# An antibody Fv against cytidine deaminase, swap by swap

The target was cytidine deaminase, an enzyme that converts cytidine to uridine. The site under study consisted mostly of loops, with short stretches of helix at its edges.

Target sequence: MKTAEMLRIAREVSENAYSPYSKVRVAAVLYGEDGVYTGVNVENASFGLTVCAERIAVFKAISEGKRKFAKMLIYSPNLLPYPCGACRQVLAEFFSEDFEIIVTNGIEEEKFTLGELLPFNFKL

Starting antibody Fv, heavy and light variable domains: VH: QVQLVQSGAEVVKPGASVKVSCKASGYTFTDQIMHWVRQAPGQGLEWIGSIIPFDGRANYAQKFQGRATLTVDTSISTAYMELSRLRSDDTAVYYCTRQRNPLILTFDVWGKGTTVTVSS VL: DIVMTQTPLSLSVTPGQPASISCKSSQSLLDKYGNTDLSWYLQKPGQSPQSLIYKVSNRLSGVPDRFSGSGSGTDFTLKISRVEAEDVGVYYCGQESFLPFTFGSGTKVEIK

Predicted structure:
Amino acid sequence: MKTAEMLRIAREVSENAYSPYSKVRVAAVLYGEDGVYTGVNVENASFGLTVCAERIAVFKAISEGKRKFAKMLIYSPNLLPYPCGACRQVLAEFFSEDFEIIVTNGIEEEKFTLGELLPFNFKL
Amino acid sequence: QVQLVQSGAEVVKPGASVKVSCKASGYTFTDQIMHWVRQAPGQGLEWIGSIIPFDGRANYAQKFQGRATLTVDTSISTAYMELSRLRSDDTAVYYCTRQRNPLILTFDVWGKGTTVTVSS
Amino acid sequence: DIVMTQTPLSLSVTPGQPASISCKSSQSLLDKYGNTDLSWYLQKPGQSPQSLIYKVSNRLSGVPDRFSGSGSGTDFTLKISRVEAEDVGVYYCGQESFLPFTFGSGTKVEIK
């Protein structure tokens, strides 16, 4: 799937974000061999209970039994939505170090591998 | 009682950076969003950005994107605002202010302000 | 960005008389959650701003009942039923409904 199509999906789904506190809307589009999974941020007044867009996308895909993924696009109209450390660690549970992550605000675009974002991930 | 205590006045040269601190007390620092607002001499209020102390996620007004950096140190309940590539029109009083969640969502507590003067 | 337009820019009031400040937004402040996050702030001379009103019409604790807010959509009003000497300062409206958050240019209230 091309980045432009992932961005189109992300823009549309970002309107479903639940962010009454920060007002920041974030969407994630996870592309795998068998389809696309989307997530949006879902805030809680206790911010430790907030679930980021990328985790929702991953958890939806995993809960449907999917295990093979190619890339993720993370979009916000409000900022460049770099994943936080907790989200990077959750992604590292399921994705390889060469997994592609695209971060965009619709104007600027930055590409990373997961390995670049988490150079010392937790391993057994 | 809730307080936001800011660092002292700064005089800096054009092109330099400044880092203003804001120490919170009287509430659970990670439960509320921290905002930064500035006021140039004789002017109104300008929102710079916000940070969620729980996870460090920050966002900025477009004017400050790439120049402002908001951070927190939750171990000492302190927020920081760094502004780089300073110019004379960055001379202002810089305020930290708390957004009260979940019912109010306005800036209910303000720091005293930190005067930043950019002069050659 | 949402432009917040305040009128008047300054207001000179005889003590005990009412005052009214208008704030207009360049677009509706009603968000998808059914909230309108329009606040009013007072900055007394030499002080930090203080919030008076949140969500259009709700007074913060400790704010006298002579302050009232009203409005919807794009048009909002702060009223002071009887202006007192301690009410002198610059009043700002601000919107927190959409990023980036924005403020009005201010209304200076003085006693004549």

Residues are numbered sequentially along each chain, not by an antibody numbering scheme. All structures and binding outcomes here were computed, and none was measured.

In the starting model, the heavy chain lay against the target's Y21, F47 and neighboring residues, while the light chain met the stretch from E15 to V24. Each variant was built on the working design, meaning the best design up to that point, and was compared with it.

## CDR-H3 and CDR-L1 along the target's Y18–Y21 loop

The first variant carried heavy-chain N101M, replacing an asparagine that rested against the target's Y21. The predicted binding call was no real change, and the swap was not kept. Methionine reached the target's F47 as well as Y21, but heavy-chain Q99 lost its hydrogen bond to the Y21 backbone. The gain and the loss may have offset each other.

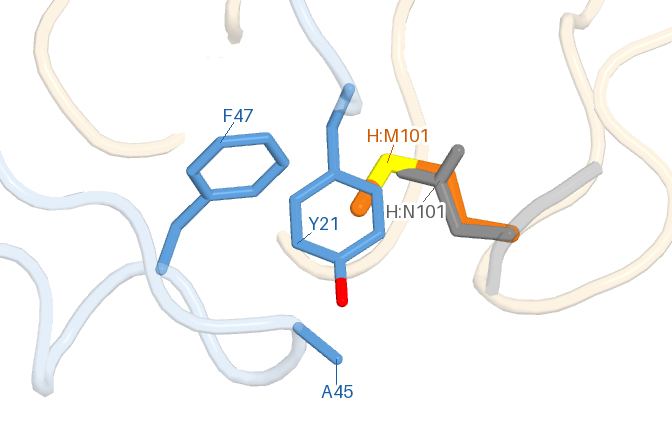
Heavy-chain N101M is shown with the old side chain in gray, the new one in orange, and the target's Y21, A45 and F47 in blue. In every panel, a dashed line is a polar contact in that particular model; a bond that most other predictions lack is treated as absent in the text.

Light-chain Y33F removed the hydroxyl from a tyrosine that hydrogen-bonded to the backbone of the target's A17 and S19 and lay along Y18, S19 and P20. Predicted binding stayed put, so the tyrosine remained. Phenylalanine kept only the Y18 contact. Light-chain D31 lost its salt bridge to the target's K23, and light-chain K32 gave up a hydrogen bond to the target's A17 while settling against E15. These polar links apparently added little net benefit, perhaps because water could replace them.

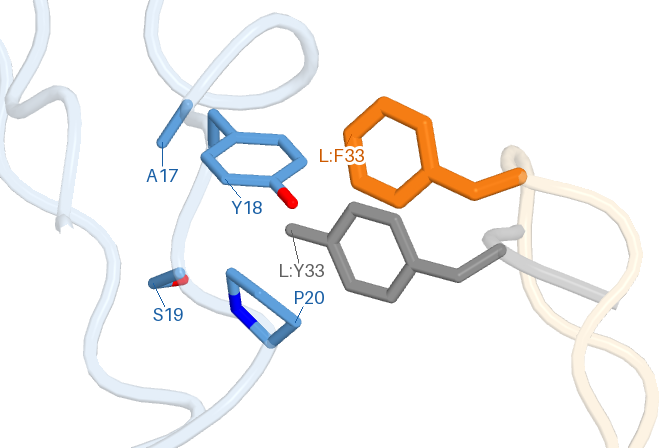
Light-chain Y33F is shown beside the target's A17, Y18, S19 and P20.

Heavy-chain N101G + light-chain Y33V changed both positions together, shortening the side chains that met the target's Y21 and its A17–P20 stretch. Judged against the working design, this variant's predicted hold was looser, and it was dropped. The model could not place it reliably on the target. Glycine may have made CDR-H3 too flexible, or branched valine may have suited CDR-L1 poorly, but the two effects could not be separated.

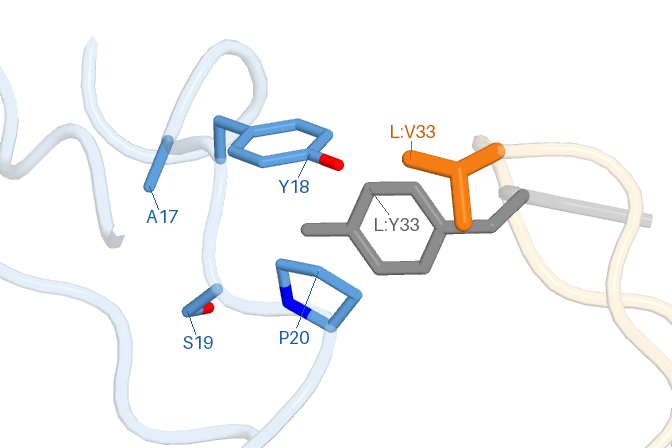
Light-chain Y33V is shown with the target's A17, Y18, S19 and P20.

## The target's F47, V24 and K23

The next variant combined heavy-chain F54D + N101Y with light-chain F101E. Heavy-chain F54 had covered the target's F47 and G48, heavy-chain N101 had met Y21, and light-chain F101 had leaned on K23. The combination greatly weakened predicted binding and was discarded. No dependable binding arrangement emerged. Replacing phenylalanines with acids plausibly put charge where nonpolar contact was needed, since even lysine offers a greasy stem. The bulky new tyrosine could also have contributed.

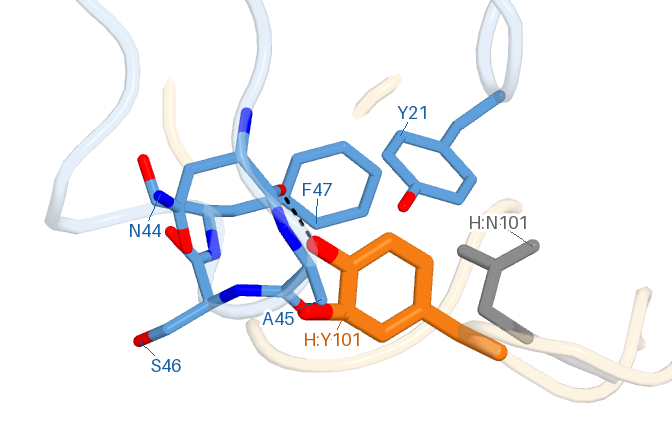
Heavy-chain N101Y is shown with the target's Y21, N44, A45, S46 and F47.

Heavy-chain N59R + light-chain D37N altered an asparagine lying against the target's V24 and L79 and an aspartate that formed a salt bridge with K23. Had this pair been adopted, the target would have been held far more weakly, according to the prediction, so it was set aside. Its position on the target was uncertain. Arginine may have been too long and charged for that nonpolar spot, and neutralizing the aspartate would have removed a charge partner for K23. Either could explain the loss.

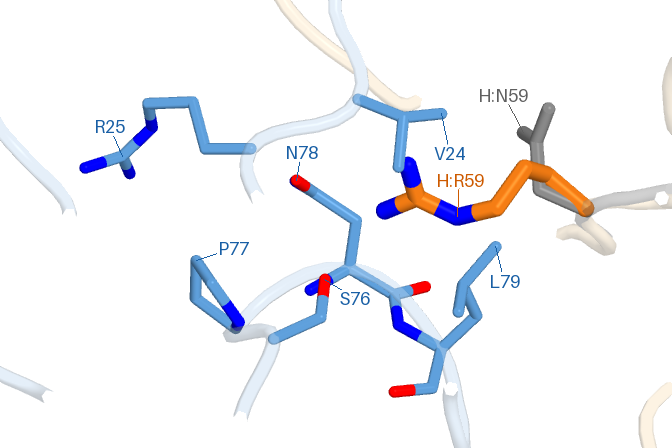
Heavy-chain N59R, laid onto the earlier design's pose, is shown with the target's V24, R25, S76, P77, N78 and L79.

Light-chain E96L replaced a CDR-L3 glutamate whose backbone hydrogen-bonded to the target's K23. Put simply, the antibody was predicted to stick about as well as before, and the swap was not taken up. Leucine made the same hydrogen bond. A main-chain interaction can survive a change of side chain, which probably explains the tolerance.

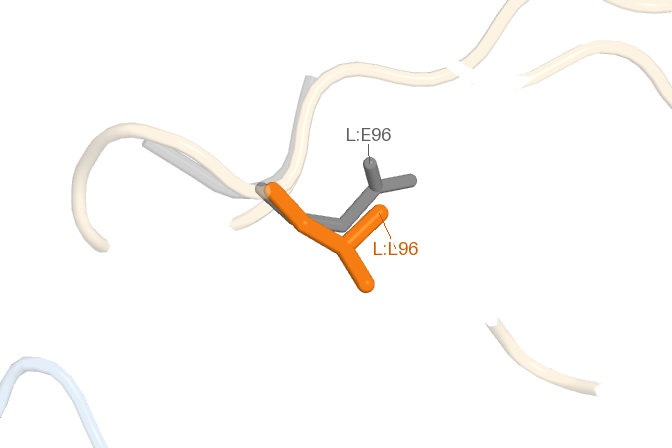
Light-chain E96L is shown, with no target residue close enough to be drawn.

## The rim of the interface

Light-chain Y33D put a small acid in place of the tyrosine that ran along the target's A17–P20 stretch. The computed binding call was again no change, leaving the working design as it was. Aspartate only grazed the target's Y18. The light-chain D31 salt bridge to K23 and the light-chain K32 hydrogen bond to A17 both disappeared. Despite the tyrosine's extensive contacts, even its ring seemed dispensable.

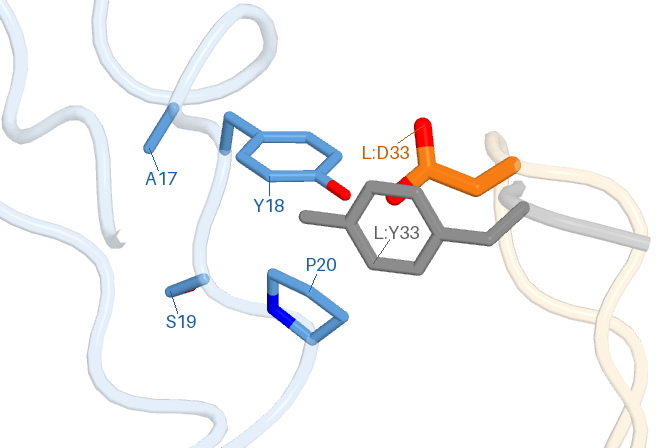
Light-chain Y33D is shown next to the target's A17, Y18, S19 and P20.

Heavy-chain L103K changed a CDR-H3 leucine that had no consistent contact with the target. Predicted binding went up, and this variant became the working design. Lysine made no lasting contact either, so the contacts did not explain the gain. An indirect effect on the loop's shape or charge was one possibility.

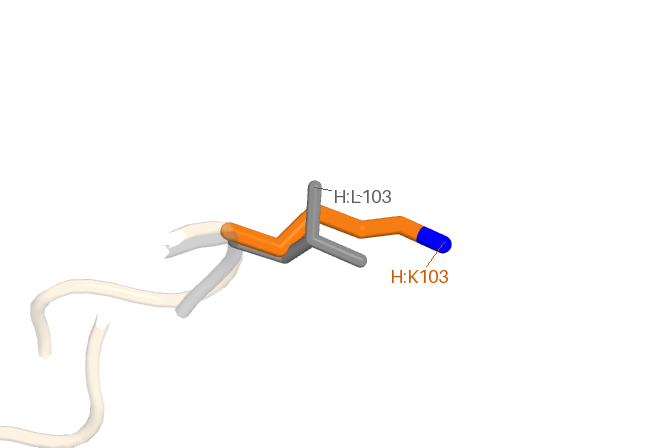
Heavy-chain L103K is shown, with no target residue near enough to appear.

Light-chain E96L was then tried on this new background, where the glutamate's backbone still bonded to the target's K23. Against the working design, the modelled hold was neither firmer nor looser, and glutamate stayed. The hydrogen bond persisted once more, supporting the idea that this position worked through its main chain.

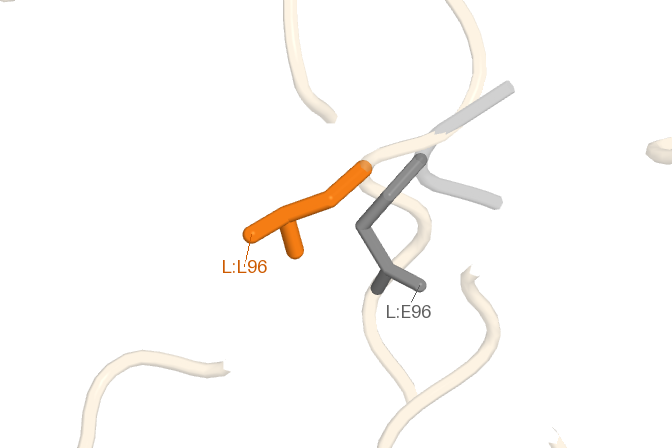
Light-chain E96L is shown on the heavy-chain L103K background, with no target residue within drawing range.

Heavy-chain N59H replaced an asparagine that, in the current model, lay against the target's V24. The swap had no clear effect on predicted binding and was left out. Histidine touched both V24 and L79. A compact, mostly uncharged ring appeared to fit here, though the extra contact brought no evident benefit.

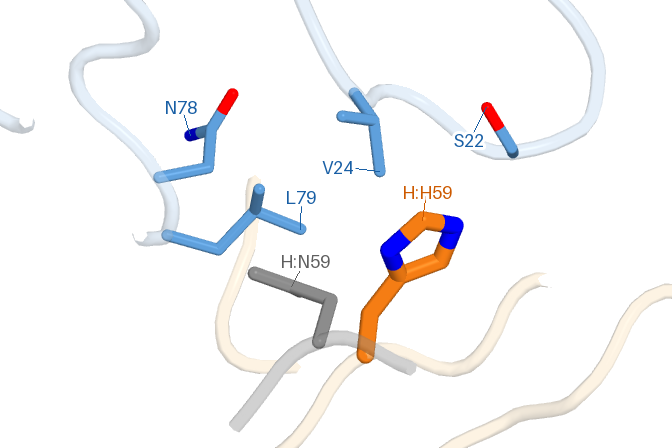
Heavy-chain N59H is shown with the target's S22, V24, N78 and L79.

## The heavy chain across the target's nonpolar surface

Heavy-chain I33A + F54L were combined with light-chain D31S. The isoleucine had sat against the target's S22 and F47, the phenylalanine against F47 and G48, and the aspartate had by now only brushed K23. With these swaps the target was expected to be held far more weakly, and the variant was rejected. It could not be positioned with any certainty. Earlier variants had lost the light-chain D31 salt bridge without cost, so shrinking the side chains around F47 was the likelier cause, although no swap was tested alone.

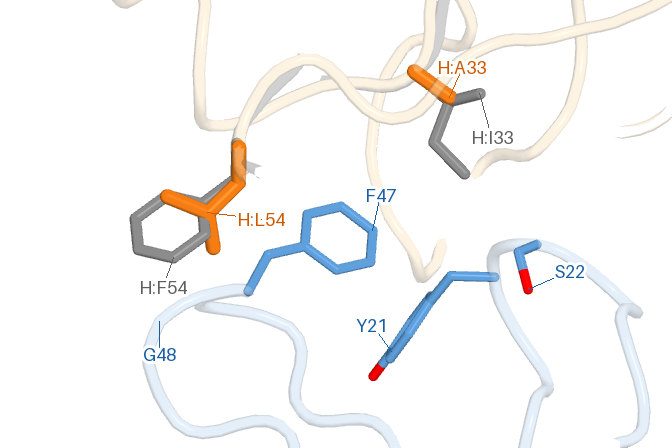
Heavy-chain F54L and I33A, laid onto the earlier design's pose, are shown with the target's Y21, S22, F47 and G48.

Heavy-chain Q99F + N101M replaced the glutamine that hydrogen-bonded to the target's Y21 backbone and the asparagine that now only skimmed Y21 and F47. In short, the pair was predicted to make the antibody stick more tightly, and both swaps joined L103K in the working design. Methionine nestled against the target's Y21, A45 and F47, while phenylalanine touched Y21 lightly.

A flexible, nonpolar methionine plausibly suited the space between the target's aromatic rings. Yet N101M alone had made no difference on the starting design. The gain could have come from Q99F, from the pairing, or from the changed background.

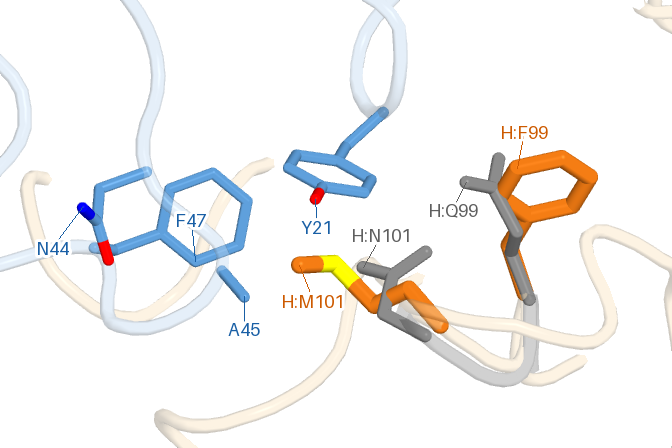
Heavy-chain N101M and Q99F are shown with the target's Y21, N44, A45 and F47.

Heavy-chain R57M was next combined with light-chain Y33D + N35I. The arginine, which had paired with the target's E43 in the starting model, now hydrogen-bonded to the Y82 backbone. The tyrosine still lined A17–P20, and the asparagine had no regular target contact. The predicted binding call was a gain, and all three swaps were carried forward.

Heavy-chain M57 lay against the target's V24 and L79, and heavy-chain L105 gained contact with Y21. Light-chain D33 met Y18, while light-chain I35 made no consistent contact. Light-chain K32 traded its hydrogen bonds to the target's E15 and A17 backbone for close contact with E15 and N16. Since Y33D had been neutral earlier, methionine's fit to the nonpolar patch was an attractive explanation, but it was never isolated.

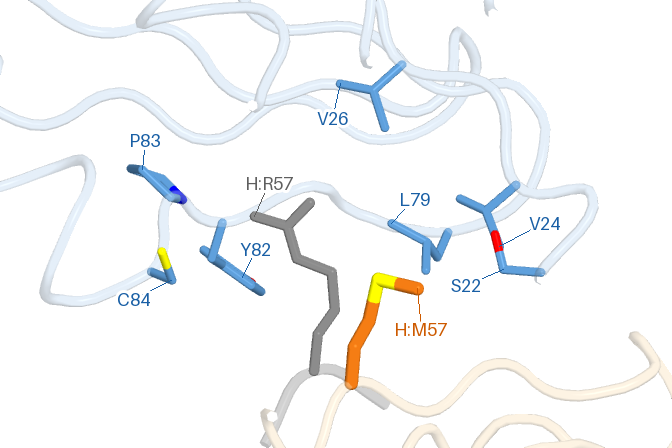
Heavy-chain R57M is shown with the target's S22, V24, V26, L79, Y82, P83 and C84.

Heavy-chain N59K + L105N changed an asparagine in light contact with the target's V24, N78 and L79 and a leucine resting on Y21. Predicted binding fell sharply, and neither swap was kept. Lysine lay against V24, and neighboring heavy-chain M57 lost its own V24 contact. The new asparagine hydrogen-bonded to the target's P20 backbone instead of covering Y21. That bond probably could not repay the lost nonpolar contacts, though the blame could not be divided between the swaps.

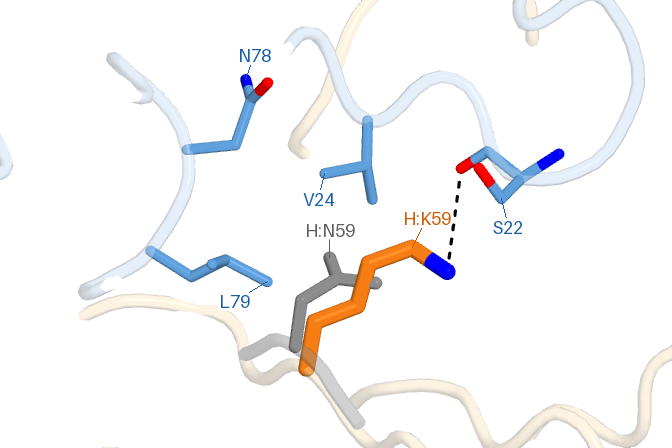
Heavy-chain N59K is shown with the target's S22, V24, N78 and L79.

## The whole interface

The best design carried heavy-chain R57M + Q99F + N101M + L103K and light-chain Y33D + N35I. It was predicted to bind far better than the starting Fv, and its interface was modelled with confidence.

Final sequence: VH: QVQLVQSGAEVVKPGASVKVSCKASGYTFTDQIMHWVRQAPGQGLEWIGSIIPFDGMANYAQKFQGRATLTVDTSISTAYMELSRLRSDDTAVYYCTRFRMPKILTFDVWGKGTTVTVSS VL: DIVMTQTPLSLSVTPGQPASISCKSSQSLLDKDGITDLSWYLQKPGQSPQSLIYKVSNRLSGVPDRFSGSGSGTDFTLKISRVEAEDVGVYYCGQESFLPFTFGSGTKVEIK

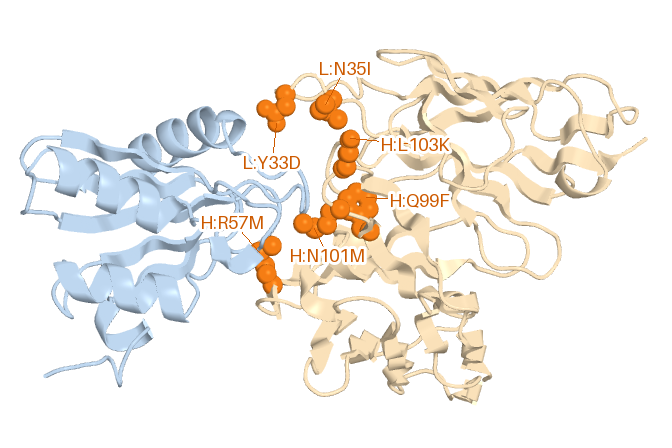
The whole final complex is shown with the target in pale blue, the antibody in pale orange, and side chains that differ from the start as orange spheres.

The predictions favored nonpolar cover over the target's Y21, A45 and F47, supplied by heavy-chain I33, I52, F54, M101, P102 and L105. At the target's V24 and L79, they favored an uncharged surface formed by heavy-chain M57 and light-chain L99, with compact asparagine or histidine nearby at heavy-chain 59. The target's K23 was held by a salt bridge from light-chain D37, the backbone of light-chain 96, and nonpolar contacts from light-chain L99 and F101 and heavy-chain F99.

There was more freedom at light-chain 33, which accepted tyrosine, phenylalanine or aspartate, and at light-chain 96, which accepted glutamate or leucine. Lysine was preferred to leucine at heavy-chain 103 for reasons the contacts did not reveal.

The changes to avoid were all seen in combinations, so each remains a suspect only. The predictions argued against smaller or charged side chains around the target's F47, glycine at heavy-chain 101, long cations at heavy-chain 59, a polar residue at heavy-chain 105, and giving up light-chain D37 or F101 beside the target's K23.